Q: What surface does the binder cover on this target, a bacterial protein with a thioredoxin-like fold?

The target's sequence: MEIRILGPGCPRCHEVEKRTIEVLAKMDVAADVQRISDMKKIMEYKILATPGLVINGKVVCSGKIPAKDEIKKWIEAELS

The starting binder, an 88-residue minibinder: DDEYLELLELFANAEFDSDNIESAMQMFLYAVEELKDKFPKKVEKNLEKFIDKVEKMIASGKVSEESRAKVNKLLKRLRKILREIRAQ

Computed backbone of the complex, before any changes:
Amino acid sequence: MEIRILGPGCPRCHEVEKRTIEVLAKMDVAADVQRISDMKKIMEYKILATPGLVINGKVVCSGKIPAKDEIKKWIEAELS
Amino acid sequence: DDEYLELLELFANAEFDSDNIESAMQMFLYAVEELKDKFPKKVEKNLEKFIDKVEKMIASGKVSEESRAKVNKLLKRLRKILREIRAQ
């Protein structure tokens, strides 16, 4: 499972990354979590604001800090 | 290029809040800088709409004090580009 956090390393982007890692740990799911801060690459995802959350190449969230329950739901959808 | 042109219109028509307006402006500025020489009329149209939206957000108190300085700096850059396009 690949997870990407889109954003320039702001506190909001860090909070999304933190929540995602905590959810993965509780679910005992291994994932390759990386941050993408290059604006050209971020724009290729066609989001209008950061932070962005991408799971297996699918943008599941942008422009907000999702709740852990939302992150869990999106991860579960990719486990099947 | 078509990808960024589509995004320009999406930025101009979208609604933003105090939590995401700064990042939206940074992304919009990036797209404007990529396209202003190739598509000046499309950039001008979308610049006018986006700038008006940001100014209305400031006037209505929808930009936090924490973000105000960065939003104003980005707005000055966008206004400069608009003036340069109009002077051509």

A: It covers the target's helical stretch from M39 to M43, the loop from K46 to T50, and nearby R12 and G63. All structures and binding changes here are computed, and none is confirmed by measurement.

Q: What do the binder mutations E3M and M27L do to affinity?

A: They raise predicted affinity, and this mutant becomes the baseline. In helix 1, E3 meets only target K46, whereas M3 also reaches M43 and E44. In helix 2, L27 keeps methionine's contacts with target M39, M43, I47 and A49 and adds L48. Either could help by burying more nonpolar surface.

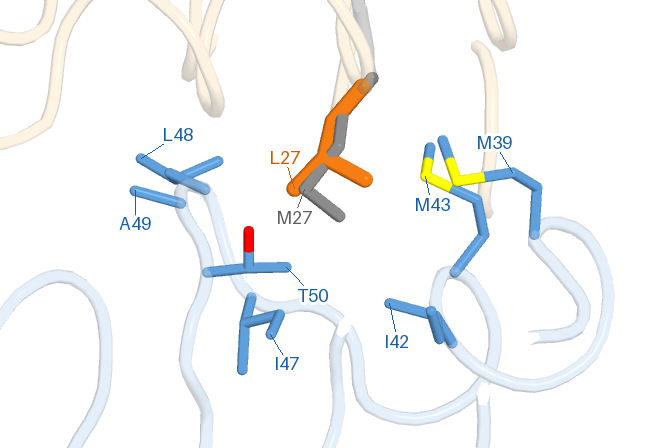
M27L beside target M43, I47 and L48, with the old side chain gray, the new one orange and target residues blue. Throughout, dashed lines are the polar contacts of just the one model drawn; only those that persist from model to model count as bonds in the text.

Q: True or false: the L7E, F11L mutant binds about as well as the baseline.

A: False; predicted binding is far worse. In helix 1, E7 still touches target K46 and adds M43, and L11 still meets L48. However, binder M3 loses K46 and L10 loses L48. A charge beside target M43, or losing the aromatic ring, may spoil the fit.

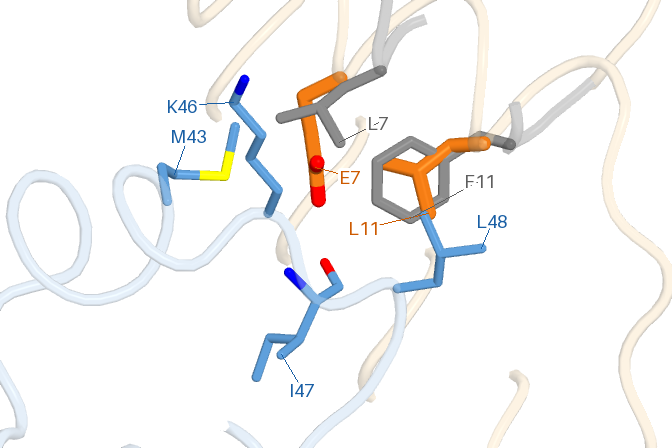
L7E and F11L near target M43, K46, I47 and L48.

Q: Would a mutant with L10R and K70R lose its grip?

A: No, its predicted grip tightens, and both mutations join the baseline. R10 keeps leucine's contact with target L48 and adds a hydrogen bond to the K46 backbone, while binder N20 gains one to the target's G63 backbone. Position 70, in helix 4, makes no lasting contact, so R10 is the likelier contributor.

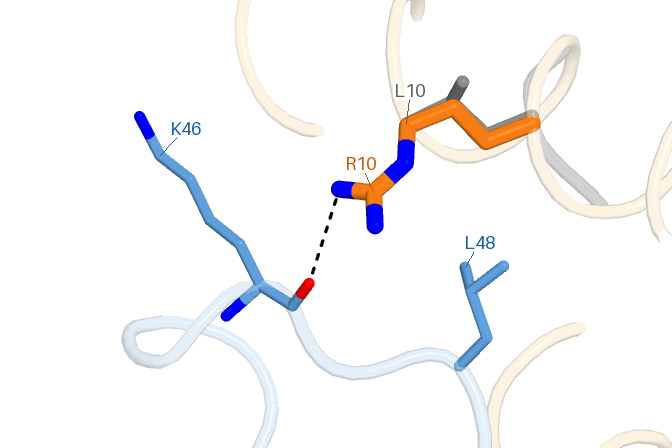
L10R beside target K46 and L48.

Q: Should R10F with N20V count as a gain in binding?

A: No, it is a large predicted loss. Neither new side chain can hydrogen-bond as R10 does to target K46, or as loop residue N20 does to G63. No reliable bound arrangement emerges, so the new contacts are unknown.

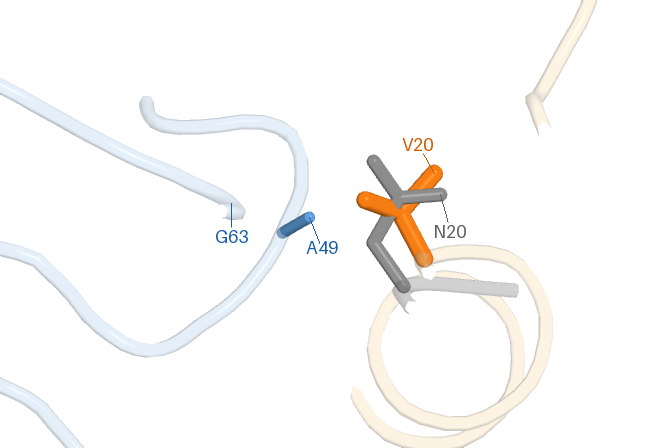
N20V near target A49 and G63.

Q: How do L7M and R68L affect affinity?

A: They leave predicted affinity about the same, and the baseline stays. M7 retains target K46 and adds M43, while position 68 in helix 4 remains off the interface. Binder N20 loses its hydrogen bond, apparently at little cost.

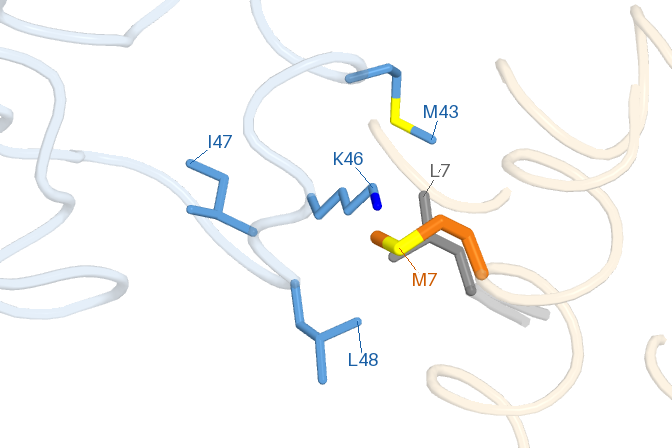
L7M near target M43, K46, I47 and L48.

Q: The F11A, K49R mutant and the baseline bind about equally: true or false?

A: False; the mutant is predicted to bind worse. F11 rests against target L48, which the small alanine only grazes. Binder position 49, in helix 3, has no stable target contact either way, so the missing ring is the likely cause.

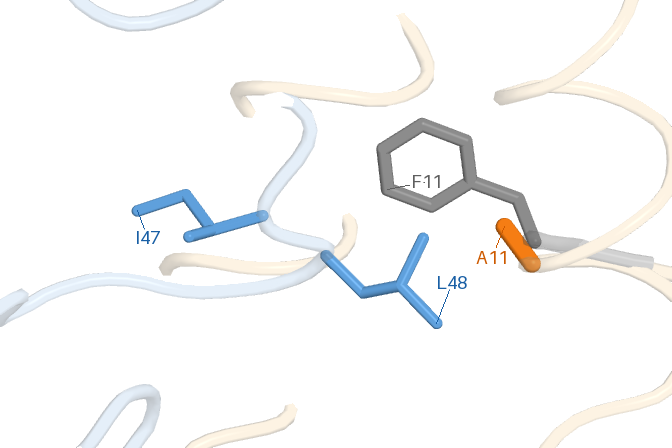
F11A beside target I47 and L48.

Q: Would L7M with N72E loosen the grip?

A: No, the modelled grip is about unchanged, so the baseline stands. M7 again adds target M43 to K46, binder N20 again loses its hydrogen bond, and position 72 in helix 4 stays clear of the target. Methionine seems a fair substitute for leucine here.

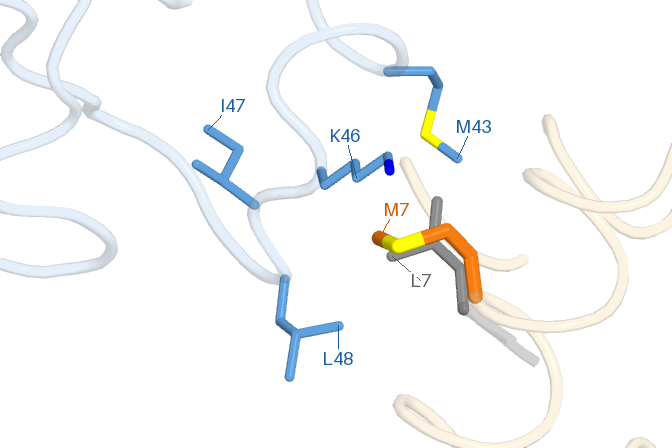
L7M with target M43, K46, I47 and L48.

Q: Is F11A with S60K a gain-of-binding mutant?

A: No, it loses predicted binding. A11 again scarcely reaches target L48, and position 60 in helix 3 makes no steady contact. The same loss with a different partner mutation strengthens the case for F11.

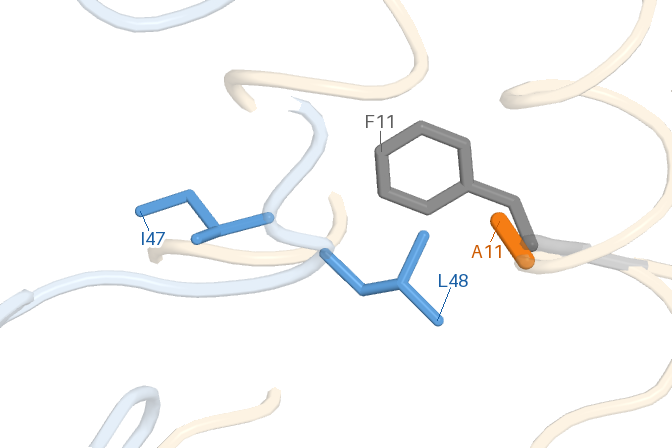
F11A next to target I47 and L48.

Q: What happens to affinity with M25Q and N46L?

A: Predicted affinity hardly moves, and neither is kept. These binder positions, in helices 2 and 3, have no lasting target contact before or after. Binder N20's hydrogen bond disappears, again without an evident penalty.

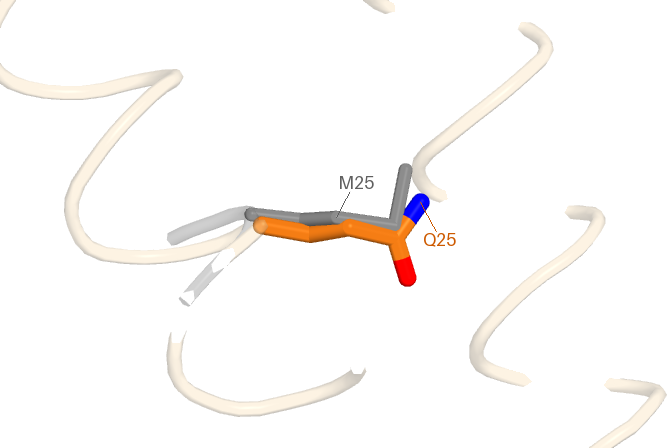
M25Q, with no target residue close enough to be drawn.

Q: Is it true that N20F with L27V binds about as well as the baseline?

A: No, it is predicted to bind far worse. N20 lies against target A49 and G63, where a ring may be too bulky, and shorter valine may not fill L27's hydrophobic site. The complex is too uncertain to confirm either idea.

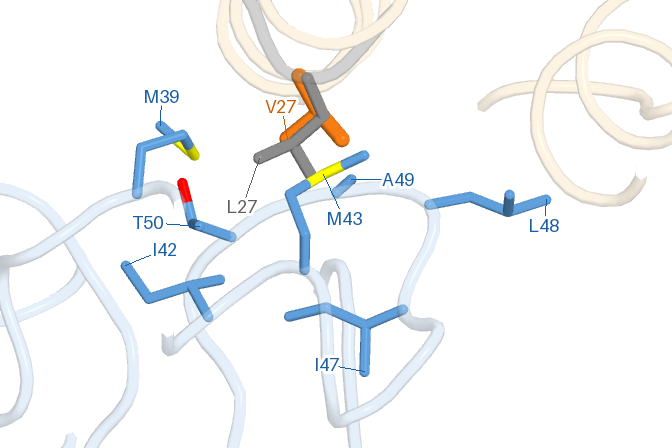
L27V near target M39, M43, I47, L48 and A49.

Q: Would Y30F with D52K weaken the hold?

A: No, the predicted hold is about the same, and the baseline remains. In helix 2, F30 meets target M39, K40 and M43 just as tyrosine does, suggesting that the hydroxyl is dispensable. Position 52 in helix 3 is off the interface, and binder N20 loses its hydrogen bond.

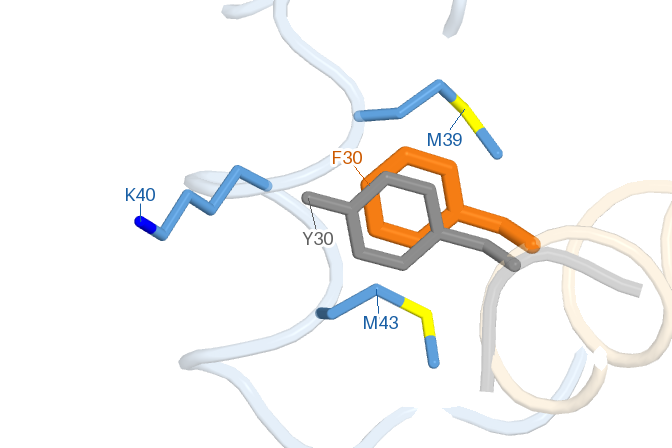
Y30F beside target M39, K40 and M43.

Q: Does the M3F, F16A mutant gain binding?

A: No, it is predicted to lose binding. F3 keeps target E44 and K46 but gives up M43. In the binder's loop, A16 loses phenylalanine's contact with target L48. Either loss of hydrophobic contact could be responsible.

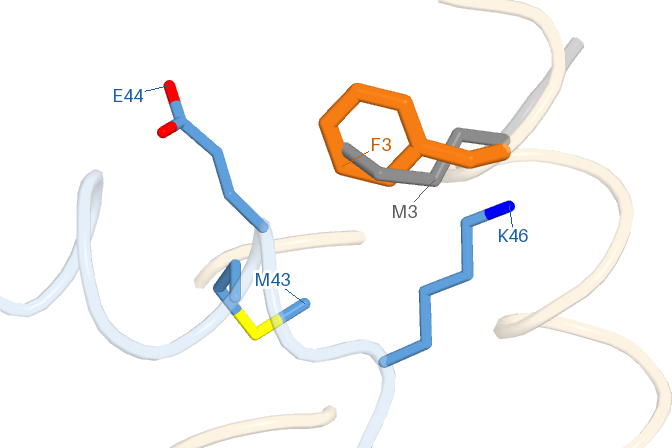
M3F near target M43, E44 and K46.

Q: What do F16I and N20L do to affinity?

A: They sharply reduce predicted affinity. I16 fails to hold target L48 as F16 does. L20 still touches target A49 and G63 but cannot make the hydrogen bond. Other mutants shed that bond harmlessly, so the lost ring or a poorly suited leucine seems more likely to matter.

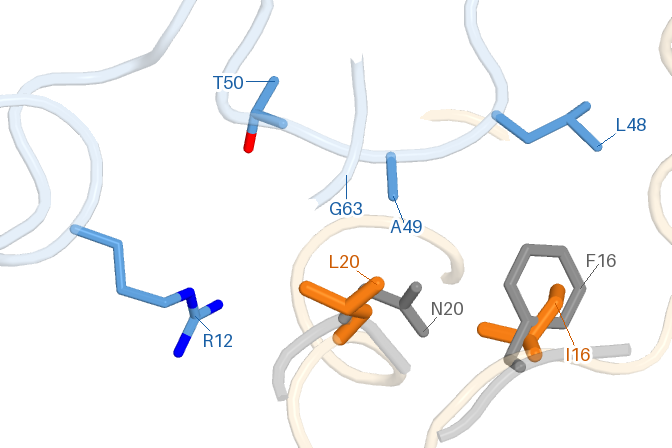
N20L and F16I near target R12, L48, A49, T50 and G63.

Q: True or false: L7W with F16Y roughly matches the baseline.

A: False; its computed binding is far worse. W7 adds target M43 and hydrogen bonds to the K46 and I47 backbone, and binder E34 reaches M43. Yet Y16 only brushes target L48, binder M3 loses E44, and L27 loses M43. The larger side chains may displace better contacts.

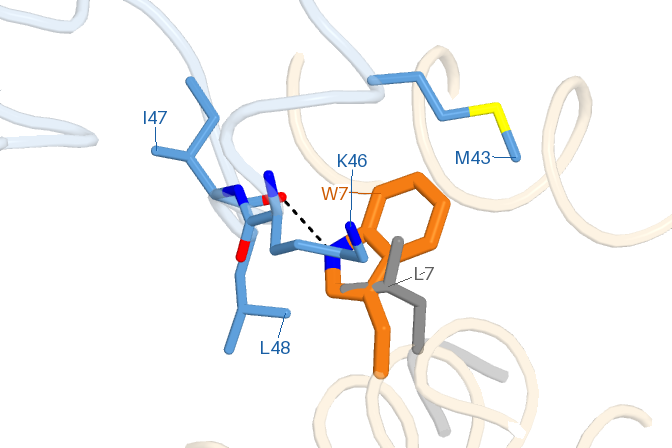
L7W among target M43, K46, I47 and L48.

Q: Would the Y4P, F16M mutant lose its grip?

A: Yes, its predicted grip loosens. Y4 touches target M43, whereas P4 touches K46, and M16 loses L48. Binder F11 gains M43, but M3 loses E44 and K46, and N20's hydrogen bond goes. Proline may distort helix 1, though the loss of F16 could also explain it.

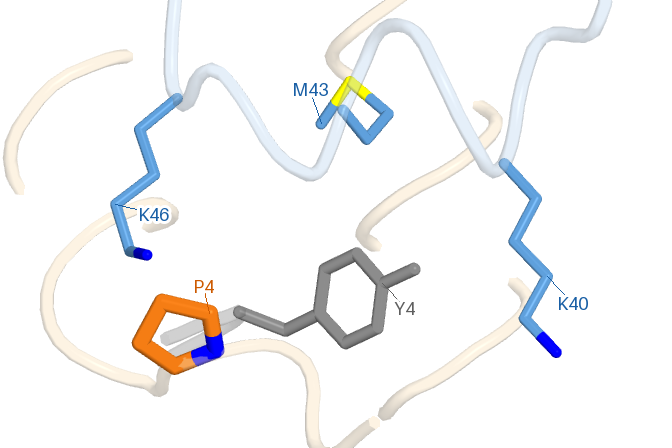
Y4P near target K40, M43 and K46.

Q: Should F11Y with A14Y be considered a gain?

A: No, predicted binding falls steeply. Y11 keeps target L48 and adds a hydrogen bond to the I47 backbone. In the loop, Y14 presses on L48, which alanine only skims, while binder F16 loses that contact. The new ring may crowd F16 out.

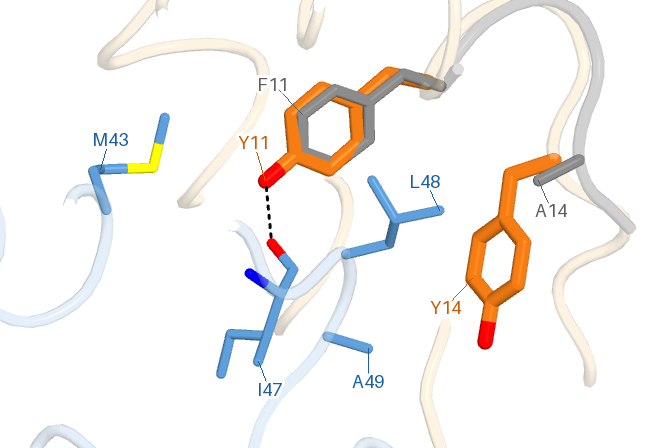
F11Y and A14Y around target M43, I47, L48 and A49.

Q: How does affinity respond to R10I and Y30F?

A: Predicted affinity drops. I10 keeps target L48 but loses the hydrogen bond to K46, and binder N20 loses its bond too. F30 preserves tyrosine's contacts and is tolerated alongside D52K, which points to R10I.

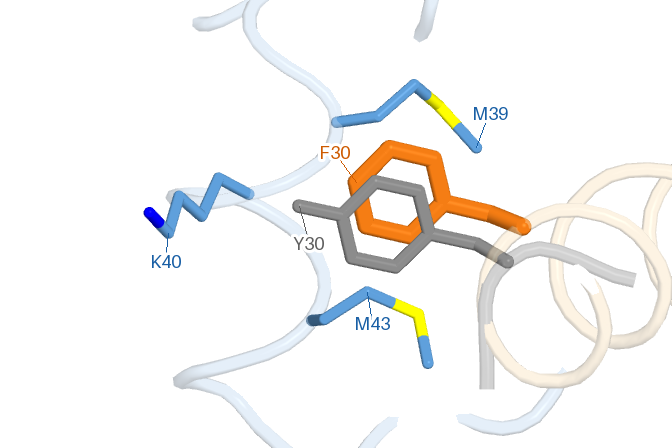
Y30F with target M39, K40 and M43.

Q: Which design is best overall?

A: The baseline carrying E3M, M27L, L10R and K70R. It is predicted to bind far better than the start, with a confidently modelled interface.

Its sequence: DDMYLELLERFANAEFDSDNIESAMQLFLYAVEELKDKFPKKVEKNLEKFIDKVEKMIASGKVSEESRARVNKLLKRLRKILREIRAQ

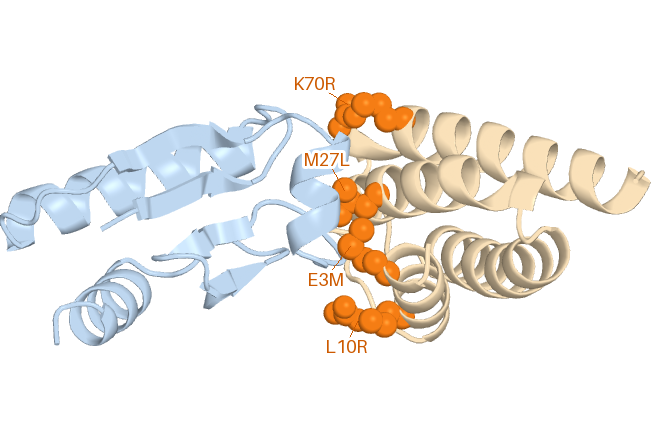
The final complex, with the target pale blue, the binder pale orange and the side chains that differ from the start as orange spheres.

Q: What does this target want from a binder?

A: The predictions favor hydrophobic cover for target M43 and L48. Binder M3, Y4, L27 and an aromatic ring at 30 surround M43, while F11 and F16 meet L48. Position 7 suits leucine or methionine, and position 10 suits arginine, which can reach the target's K46 backbone.

Binder D19 and S23 supply hydrogen bonds to target R12 and the T50 backbone, though no mutant probes them. N20 is best kept small and polar, since every hydrophobic replacement fares far worse, albeit always with a second mutation.

The predictions argue against shrinking F11 or replacing F16. With less certainty, because the mutations come in pairs, they also discourage proline at 4, glutamate or tryptophan at 7, valine at 27 and extra bulk around target L48, even when a new hydrogen bond comes with it.